# Minibinder variants against Bacillales thioredoxin

Target, thioredoxin from Bacillales: MIEWTKEEFNDFLKSQSTGLAYFYTPLCGTCAMASKMLEVTEAVMPELKIAKIDLNYIPELALKFKVMSVPCLVFIKEGEVKEMIYAFRSVPYLLTKVREFFA

Starting binder: QSPAEQYVDKFKNLGEKYGVEEEFYAVYNGDVEYDFDDPEEYWDFILDFIYRTLEKMNDDQFRKALELLQKFQKEMLN

In silico complex, binder last:
């Protein structure tokens, strides 16, 4: 996963781009497992790039998107949030969600 | 022996080397039945094995497991 700055993520939204964003914090106890699950997902979908965003650097995004907790995976289509997942469940589940989103 | 069966053996050996072989057999003998006549079922089996080991592998072991998984994907699914 590629770490994005606040500017890079805001530019992504303004350009009405489509993709996935992963919100985390370094002090999040469950984020280590979630990060590994997403690394597997990205590794097996080579055209998929998930933006990794530390909410400590962009706290206003938590308010804007109404992020309830971390880890959080956000599905964005043409600059609009379409879905937010807090329970990652399994790698097969994530792969199914990502494949359906880009179908 | 098919390429998919060769990769299952490689993941079994990786599990033995990294001390996570019990997770391999838990999936292999578990409640989920995989149809090993279908190459996609080998893939799902290996993903379940990798998922069970995520908290037990260190970063180096995790990267090596991912490299093997990507090689498997390239040879079997692409």
């Amino acid at each position: 996963m590629i770490e994005w700055t606040k500017e890079e993520f805001n530019d992504f939204l303004k350009s009405q781009s489509t993709g996935l964003a992963y919100f985390y914090t370094p002090l999040c106890g469950t984020c280590a497992m979630a990060s590994k699950m997403l690394e597997v997902t990205e590794a097996v979908m080579p055209e998929l790039k998930i933006a990794k965003i530390d909410l400590n650097y962009i706290p206003e995004l938590a308010l804007k998107f109404k992020v309830m907790s971390v880890p959080c995976l956000v599905f964005i289509k043409e600059g609009e949030v379409k879905e937010m997942i807090y329970a990652f469940r399994s790698v097969p589940y994530l792969l199914t969600k990502v494949r359906e989103f880009f179908a | 022996q098919s390429p998919a069966e060769q990769y299952v053996d490689k993941f079994k050996n990786l599990g033995e080397k990294y001390g996570v072989e019990e997770e391999f057999y838990a999936v292999y003998n578990g409640d989920v039945e995989y149809d090993f006549d279908d190459p996609e079922e080998y893939w799902d089996f290996i993903l379940d094995f990798i998922y069970r080991t995520l908290e037990k592998m260190n970063d180096d072991q995790f990267r090596k497991a991912l490299e093997l998984l990507q090689k498997f994907q390239k040879e079997m699914l692409n």

All structures and binding effects described here were predicted, and none were measured.

## 1. Tyr51→Gln

Predicted affinity for the target improved greatly after Tyr51→Gln. On binder helix 3, tyrosine had rested against target Met33, Met37 and Ser90 and hydrogen-bonded to the Arg89 backbone. Glutamine left the methionines, kept Ser90 and bonded to the backbone of target Val91 instead. Its slimmer amide may have suited this backbone site better than a bulky ring. The variant became the reference, the base for subsequent swaps and comparisons.

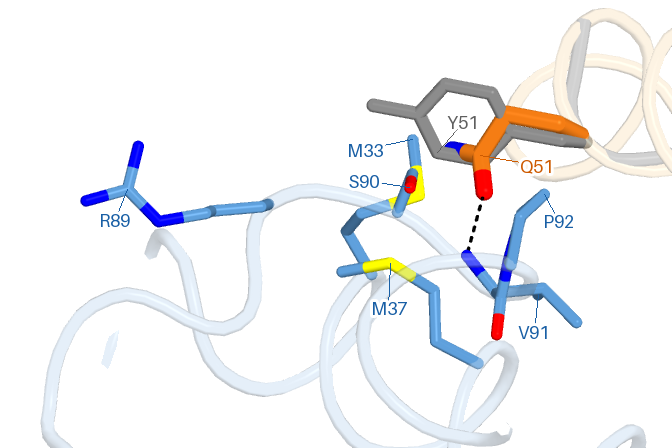
Tyr51→Gln, with the old side chain in gray, the new one in orange and target residues, including Met33, Met37, Arg89, Ser90 and Val91, in blue. Only one of the repeated predictions is pictured each time, with dashes for its possible hydrogen bonds; a bond that most other predictions lack is treated as absent in the text.

## 2. Tyr42→Thr, Met57→Leu, Gln70→Lys

With these swaps applied, binding was predicted to go up. Binder position 42 had no stable target contact either way, and Leu57 kept the backbone hydrogen bond to target Lys36. Lys70 stayed against target Ala43 but lost glutamine's bond to its backbone, while binder Leu66 lost contact with that alanine. The contacts did not explain the gain. All three swaps entered the reference.

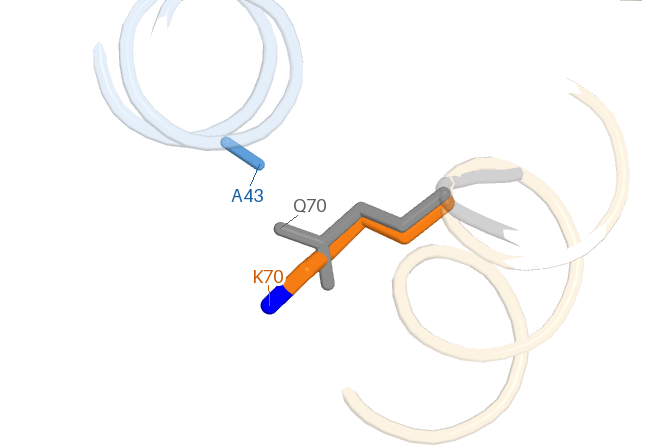
Gln70→Lys beside target Ala43.

## 3. Ile50→Met, Leu66→Ile, Gln73→Ala

For this variant, modelled binding deteriorated sharply. Binder position 50 still only grazed target Val40, and Ile66 added target Ala43. Ala73 gave up both packing and a backbone hydrogen bond at target Val44, while binder Leu69 shifted from that valine to Val40. The loosened hold on Val44 was a plausible cause, though no swap was isolated.

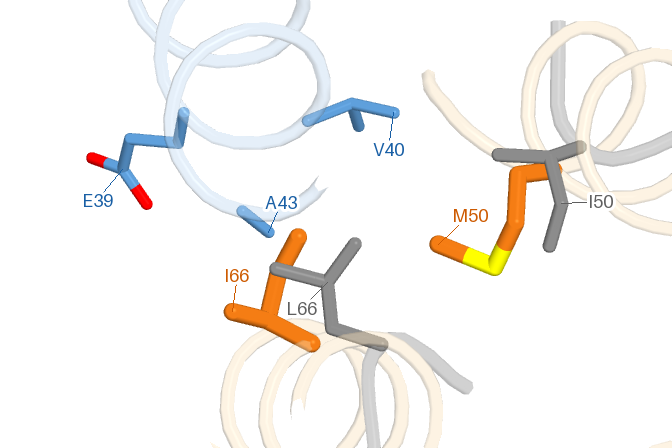
Leu66→Ile and Ile50→Met with target Glu39, Val40 and Ala43.

## 4. Ile50→Arg

Computed affinity was greatly reduced after Ile50→Arg. Isoleucine had lightly touched target Val40, and with arginine the binder could not be placed reliably. A long, charged side chain was probably hard to accommodate beside this nonpolar patch.

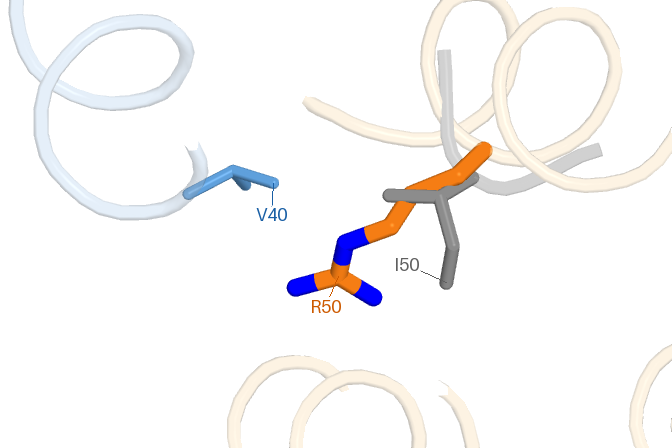
Ile50→Arg near target Val40.

## 5. Asp38→Ser, Glu55→Ser, Arg63→Lys

When the binder took these swaps, predicted binding went down. Binder position 38 had no lasting target contact before or after. Ser55 only brushed target Met33, where glutamate had packed, and Lys63 lost arginine's salt bridge to target Glu39 despite keeping the charge. Either loss could have contributed.

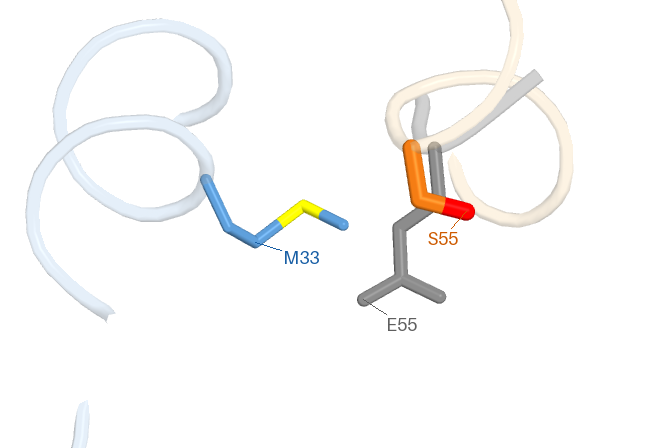
Glu55→Ser beside target Met33.

## 6. Ile50→Gln, Arg63→Met

For this pair, binding was expected to deteriorate severely. No reliable complex emerged, so the new contacts were unknown. Methionine could not form the salt bridge to target Glu39, and glutamine put a polar group where isoleucine had approached target Val40. The similar result with Ile50→Arg alone suggested that position 50 needed to stay nonpolar.

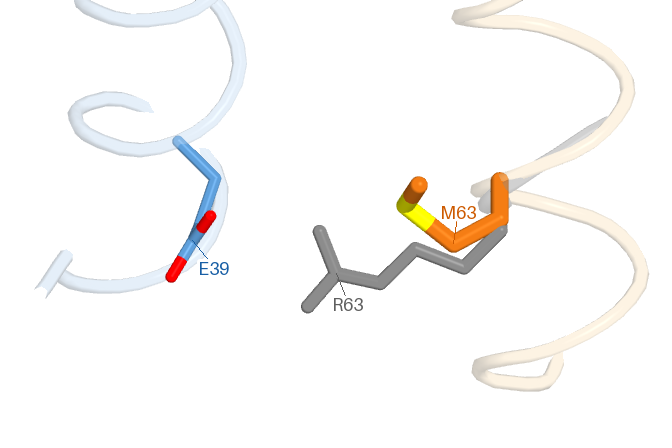
Arg63→Met and target Glu39, with the variant laid onto the earlier design's pose.

## 7. Glu55→Ser, Gln73→Arg

Modelled affinity fell steeply after these swaps. Ser55 again made little contact with target Met33. Arg73 left target Val44, bonding to the backbone of target Ala43 and leaning on Pro46. Binder Leu47 reached Val44 as Leu69 lost it, and binder Gln51 no longer packed against target Ser90. With changes on both contacting helices, neither swap could be singled out.

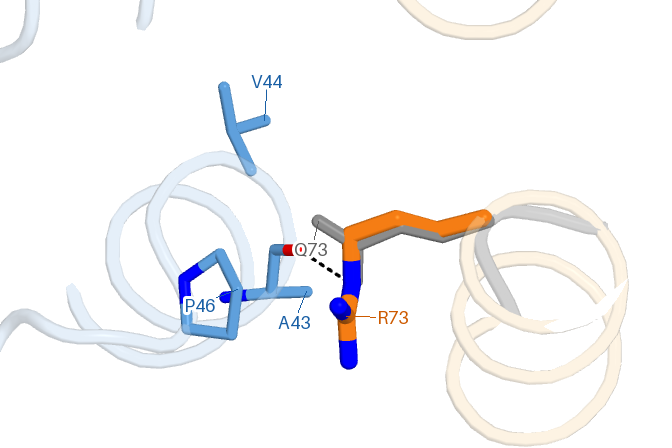
Gln73→Arg with target Ala43, Val44 and Pro46, the old binder laid onto the new pose.

## 8. Leu54→Asp, Glu55→Val

With both swaps in place, predicted binding went far down, and the bound arrangement was uncertain. Binder Leu54 had covered target Met33 and Met37, with Glu55 also against Met33. Placing a short, charged aspartate by those greasy methionines was a likely penalty, although the valine may have added to it.

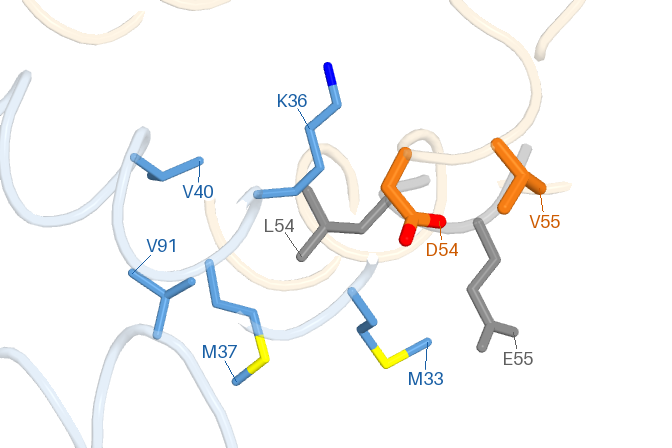
Leu54→Asp and Glu55→Val with target Met33, Lys36, Met37, Val40 and Val91.

## 9. Glu40→Tyr, Gln73→Arg

For this variant, computed binding deteriorated greatly. Binder position 40 made no persistent target contact in either form. Arg73 preserved glutamine's packing and hydrogen bond at target Val44 and added Pro46, while binder Ile50 settled against target Val40. These contacts offered no explanation for the drop.

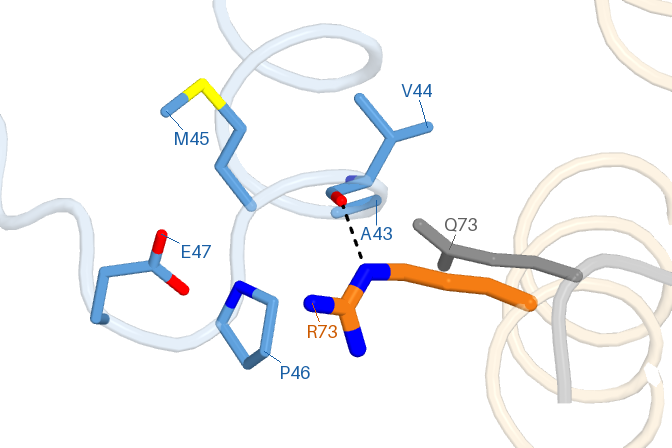
Gln73→Arg beside the target stretch from Ala43 to Glu47.

## 10. Trp43→Leu, Gln73→Arg

Predicted affinity was essentially unchanged after these swaps, and the reference stood. Leu43 touched target Val44 as tryptophan had, while Arg73 lay against target Val44 and Pro46 without the hydrogen bond. Binder Leu47, Ile50 and Leu69 gained contact with target Val44, Val40 and Ala43, respectively, and binder Leu54 lost target Met37. Since the other Arg73 variants had fared much worse, the smaller Leu43 may have offset a cost by letting its neighbours pack.

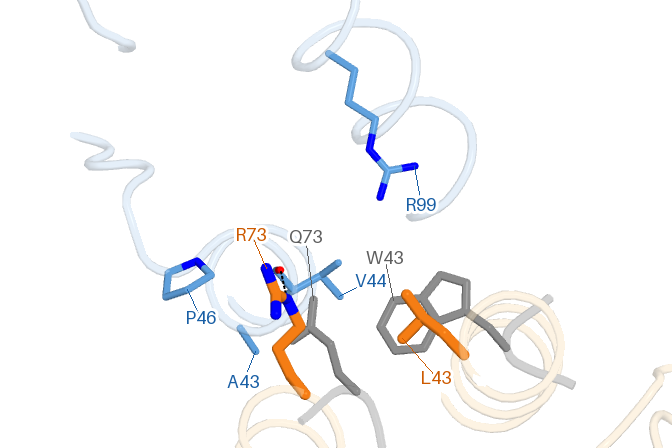
Gln73→Arg and Trp43→Leu with target Ala43, Val44, Pro46 and Arg99.

## 11. Gln51→Phe, Glu55→Ser, Leu66→Ile

When these swaps were applied, modelled binding went down sharply. Phe51 lay against target Val91 and Pro92 but could not supply glutamine's hydrogen bond. Ser55 had little hold on target Met33, and Ile66 stayed on target Val40. Binder Leu69 and Gln73 also stopped packing against target Val44, so several losses may have combined.

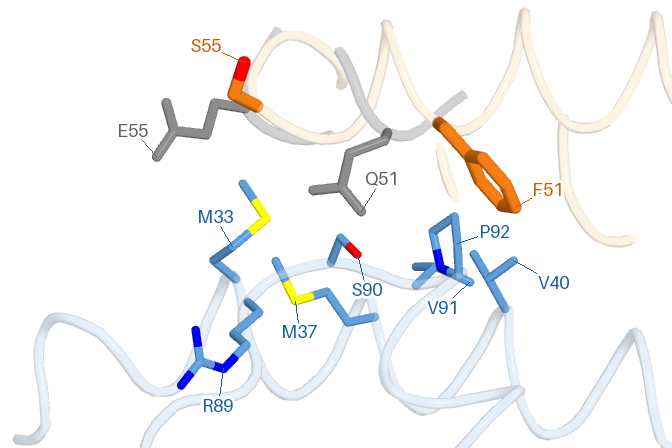
Gln51→Phe and Glu55→Ser with target residues including Met33, Ser90, Val91 and Pro92.

## 12. Gln51→Trp, Leu66→Ile

For this pair, predicted binding deteriorated greatly. Trp51 spread over target Ser90, Val91 and Pro92 but lacked the bond to the Val91 backbone, while Ile66 kept target Val40. Broader packing may have been a poor substitute for that bond, though isoleucine's branching near the helix backbone could also have hurt.

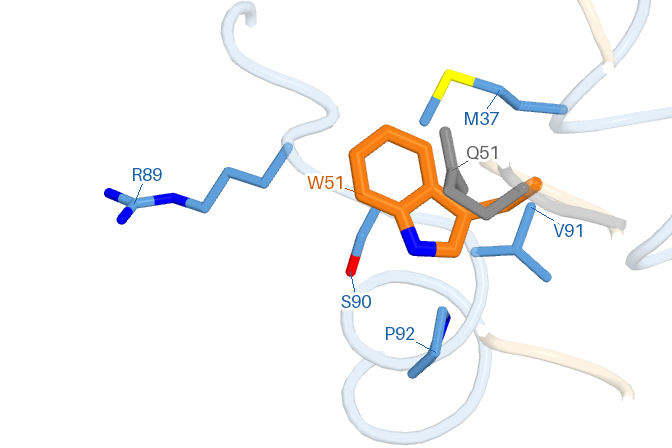
Gln51→Trp with target Met37 and Arg89 through Pro92.

## 13. Trp43→Leu, Glu55→Asp

Computed affinity improved after these swaps, and both entered the reference. Leu43 retained target Val44, while binder Leu47, Ile50 and Leu69 gained packing against target Val91, Val40 and Ala43, respectively. In exchange, Asp55 only skimmed target Met33, binder Leu54 lost target Met37, and binder Gln73 lost its hydrogen bond to Val44. The repacking resembled that in variant 10, suggesting that leucine let the helices fit more closely, but neither swap was tested alone.

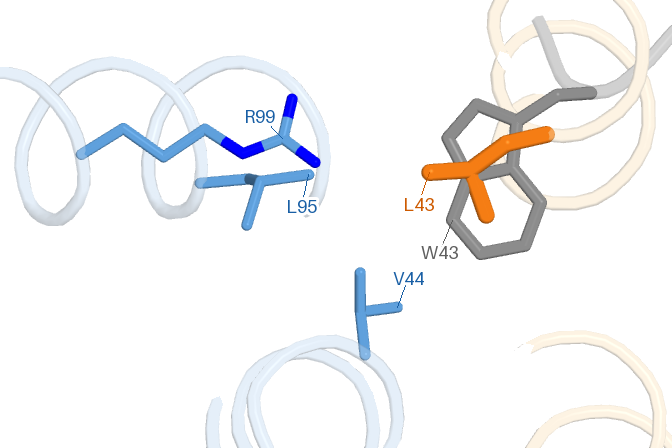
Trp43→Leu with target Val44, Leu95 and Arg99.

## 14. Leu57→Phe

With Leu57→Phe applied, binding was predicted to stay about flat. Both side chains at this binder loop position made only glancing contact with target Lys36, so the ring apparently found nothing more to cover. The swap was not kept.

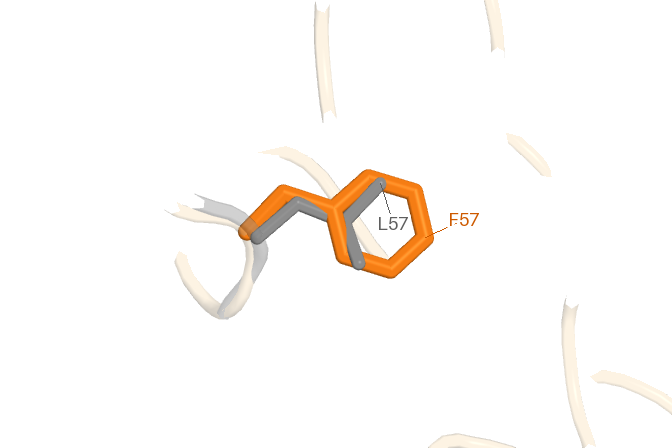
Leu57→Phe, with no target residue close enough to be drawn.

## 15. Ile50→Met, Leu54→Met, Arg63→Leu

For this variant, modelled binding remained much the same, and the reference stood. Met50 loosened contact with target Val40, and Leu63 gave up the salt bridge to target Glu39. Met54 extended across target Met33, Lys36 and Met37, and binder Asp55 settled against Met33. Gains and losses may have cancelled, or each may have been small.

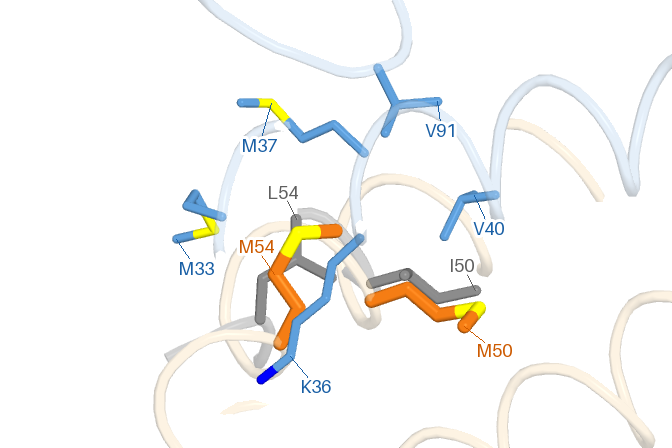
Leu54→Met and Ile50→Met with target Met33, Lys36, Met37, Val40 and Val91.

## 16. Leu66→Asn

Predicted affinity was roughly unchanged after Leu66→Asn. Asparagine stayed against target Val40 and replaced leucine's packing on target Glu39 with a hydrogen bond to its backbone. That bond may have compensated for the lost nonpolar surface. The reference kept leucine.

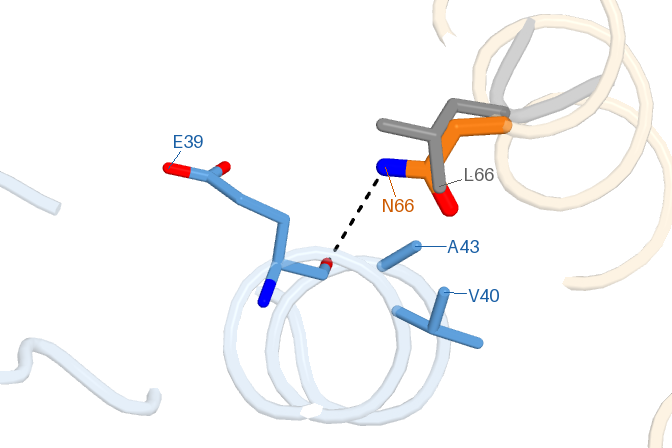
Leu66→Asn with target Glu39, Val40 and Ala43.

## 17. Asn13→Val, Phe36→Tyr, Glu40→Gln

When the binder took these swaps, computed binding stayed about level, and none was kept. Binder positions 13 and 36 had no stable target contact before or after. In the reference, binder Glu40 formed a salt bridge with target Arg99, which neutral Gln40 hardly touched. That charge pair therefore seemed dispensable.

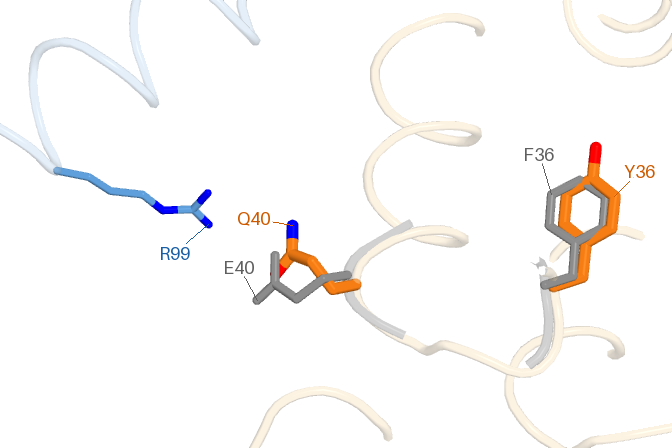
Glu40→Gln and Phe36→Tyr with target Arg99.

## 18. Gln51→Phe, Leu66→Ile

For this pair, binding was expected to deteriorate. Phe51 turned to target Met37, giving up target Ser90 and the bond to the Val91 backbone. Ile66 kept target Val40 but lost Glu39. Binder Leu54 gained packing on target Lys36, while binder Ile50 lost Val40. The missing hydrogen bond was again a plausible cause, inseparable from any effect of Ile66.

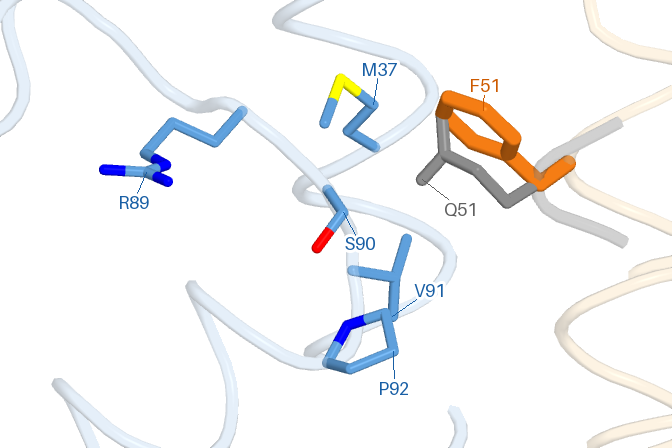
Gln51→Phe with target Met37 and Arg89 through Pro92.

## Final design

Variant 13 was the best overall, with far better predicted binding than the start. It carried Tyr42→Thr, Trp43→Leu, Tyr51→Gln, Glu55→Asp, Met57→Leu and Gln70→Lys.

Final binder: QSPAEQYVDKFKNLGEKYGVEEEFYAVYNGDVEYDFDDPEETLDFILDFIQRTLDKLNDDQFRKALELLKKFQKEMLN

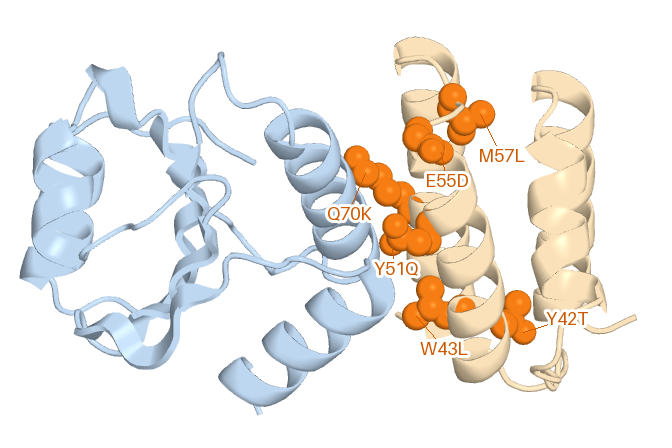
The final complex, with the target in pale blue, the binder in pale orange and side chains that differ from the start as orange spheres.

## What this target wants from a binder

The predictions favored a mostly nonpolar face along the target helix from Met33 to Val44. Binder Leu43, Ile50, Leu54, Phe62, Leu66 and Leu69 supplied it, with Leu47 reaching target Val91. Leucine rather than tryptophan at binder position 43 accompanied wider packing. Methionines at 50 and 54 were tolerated in combination, as was a hydrogen-bonding asparagine at 66.

The clearest single preference was glutamine over tyrosine at binder position 51, bonding to the target Val91 backbone. Glutamine also seemed the safest choice at 73, against target Val44 and Pro46. Salt bridges to target Glu39 and Arg99 appeared secondary, since each was absent from a variant with little change in predicted binding.

The predictions argued against charged or polar side chains at binder position 50. They also disfavored Asp54, Ser55, Ile66, Ala73, usually Arg73, and Phe or Trp at 51, although these binder swaps were only tested alongside others.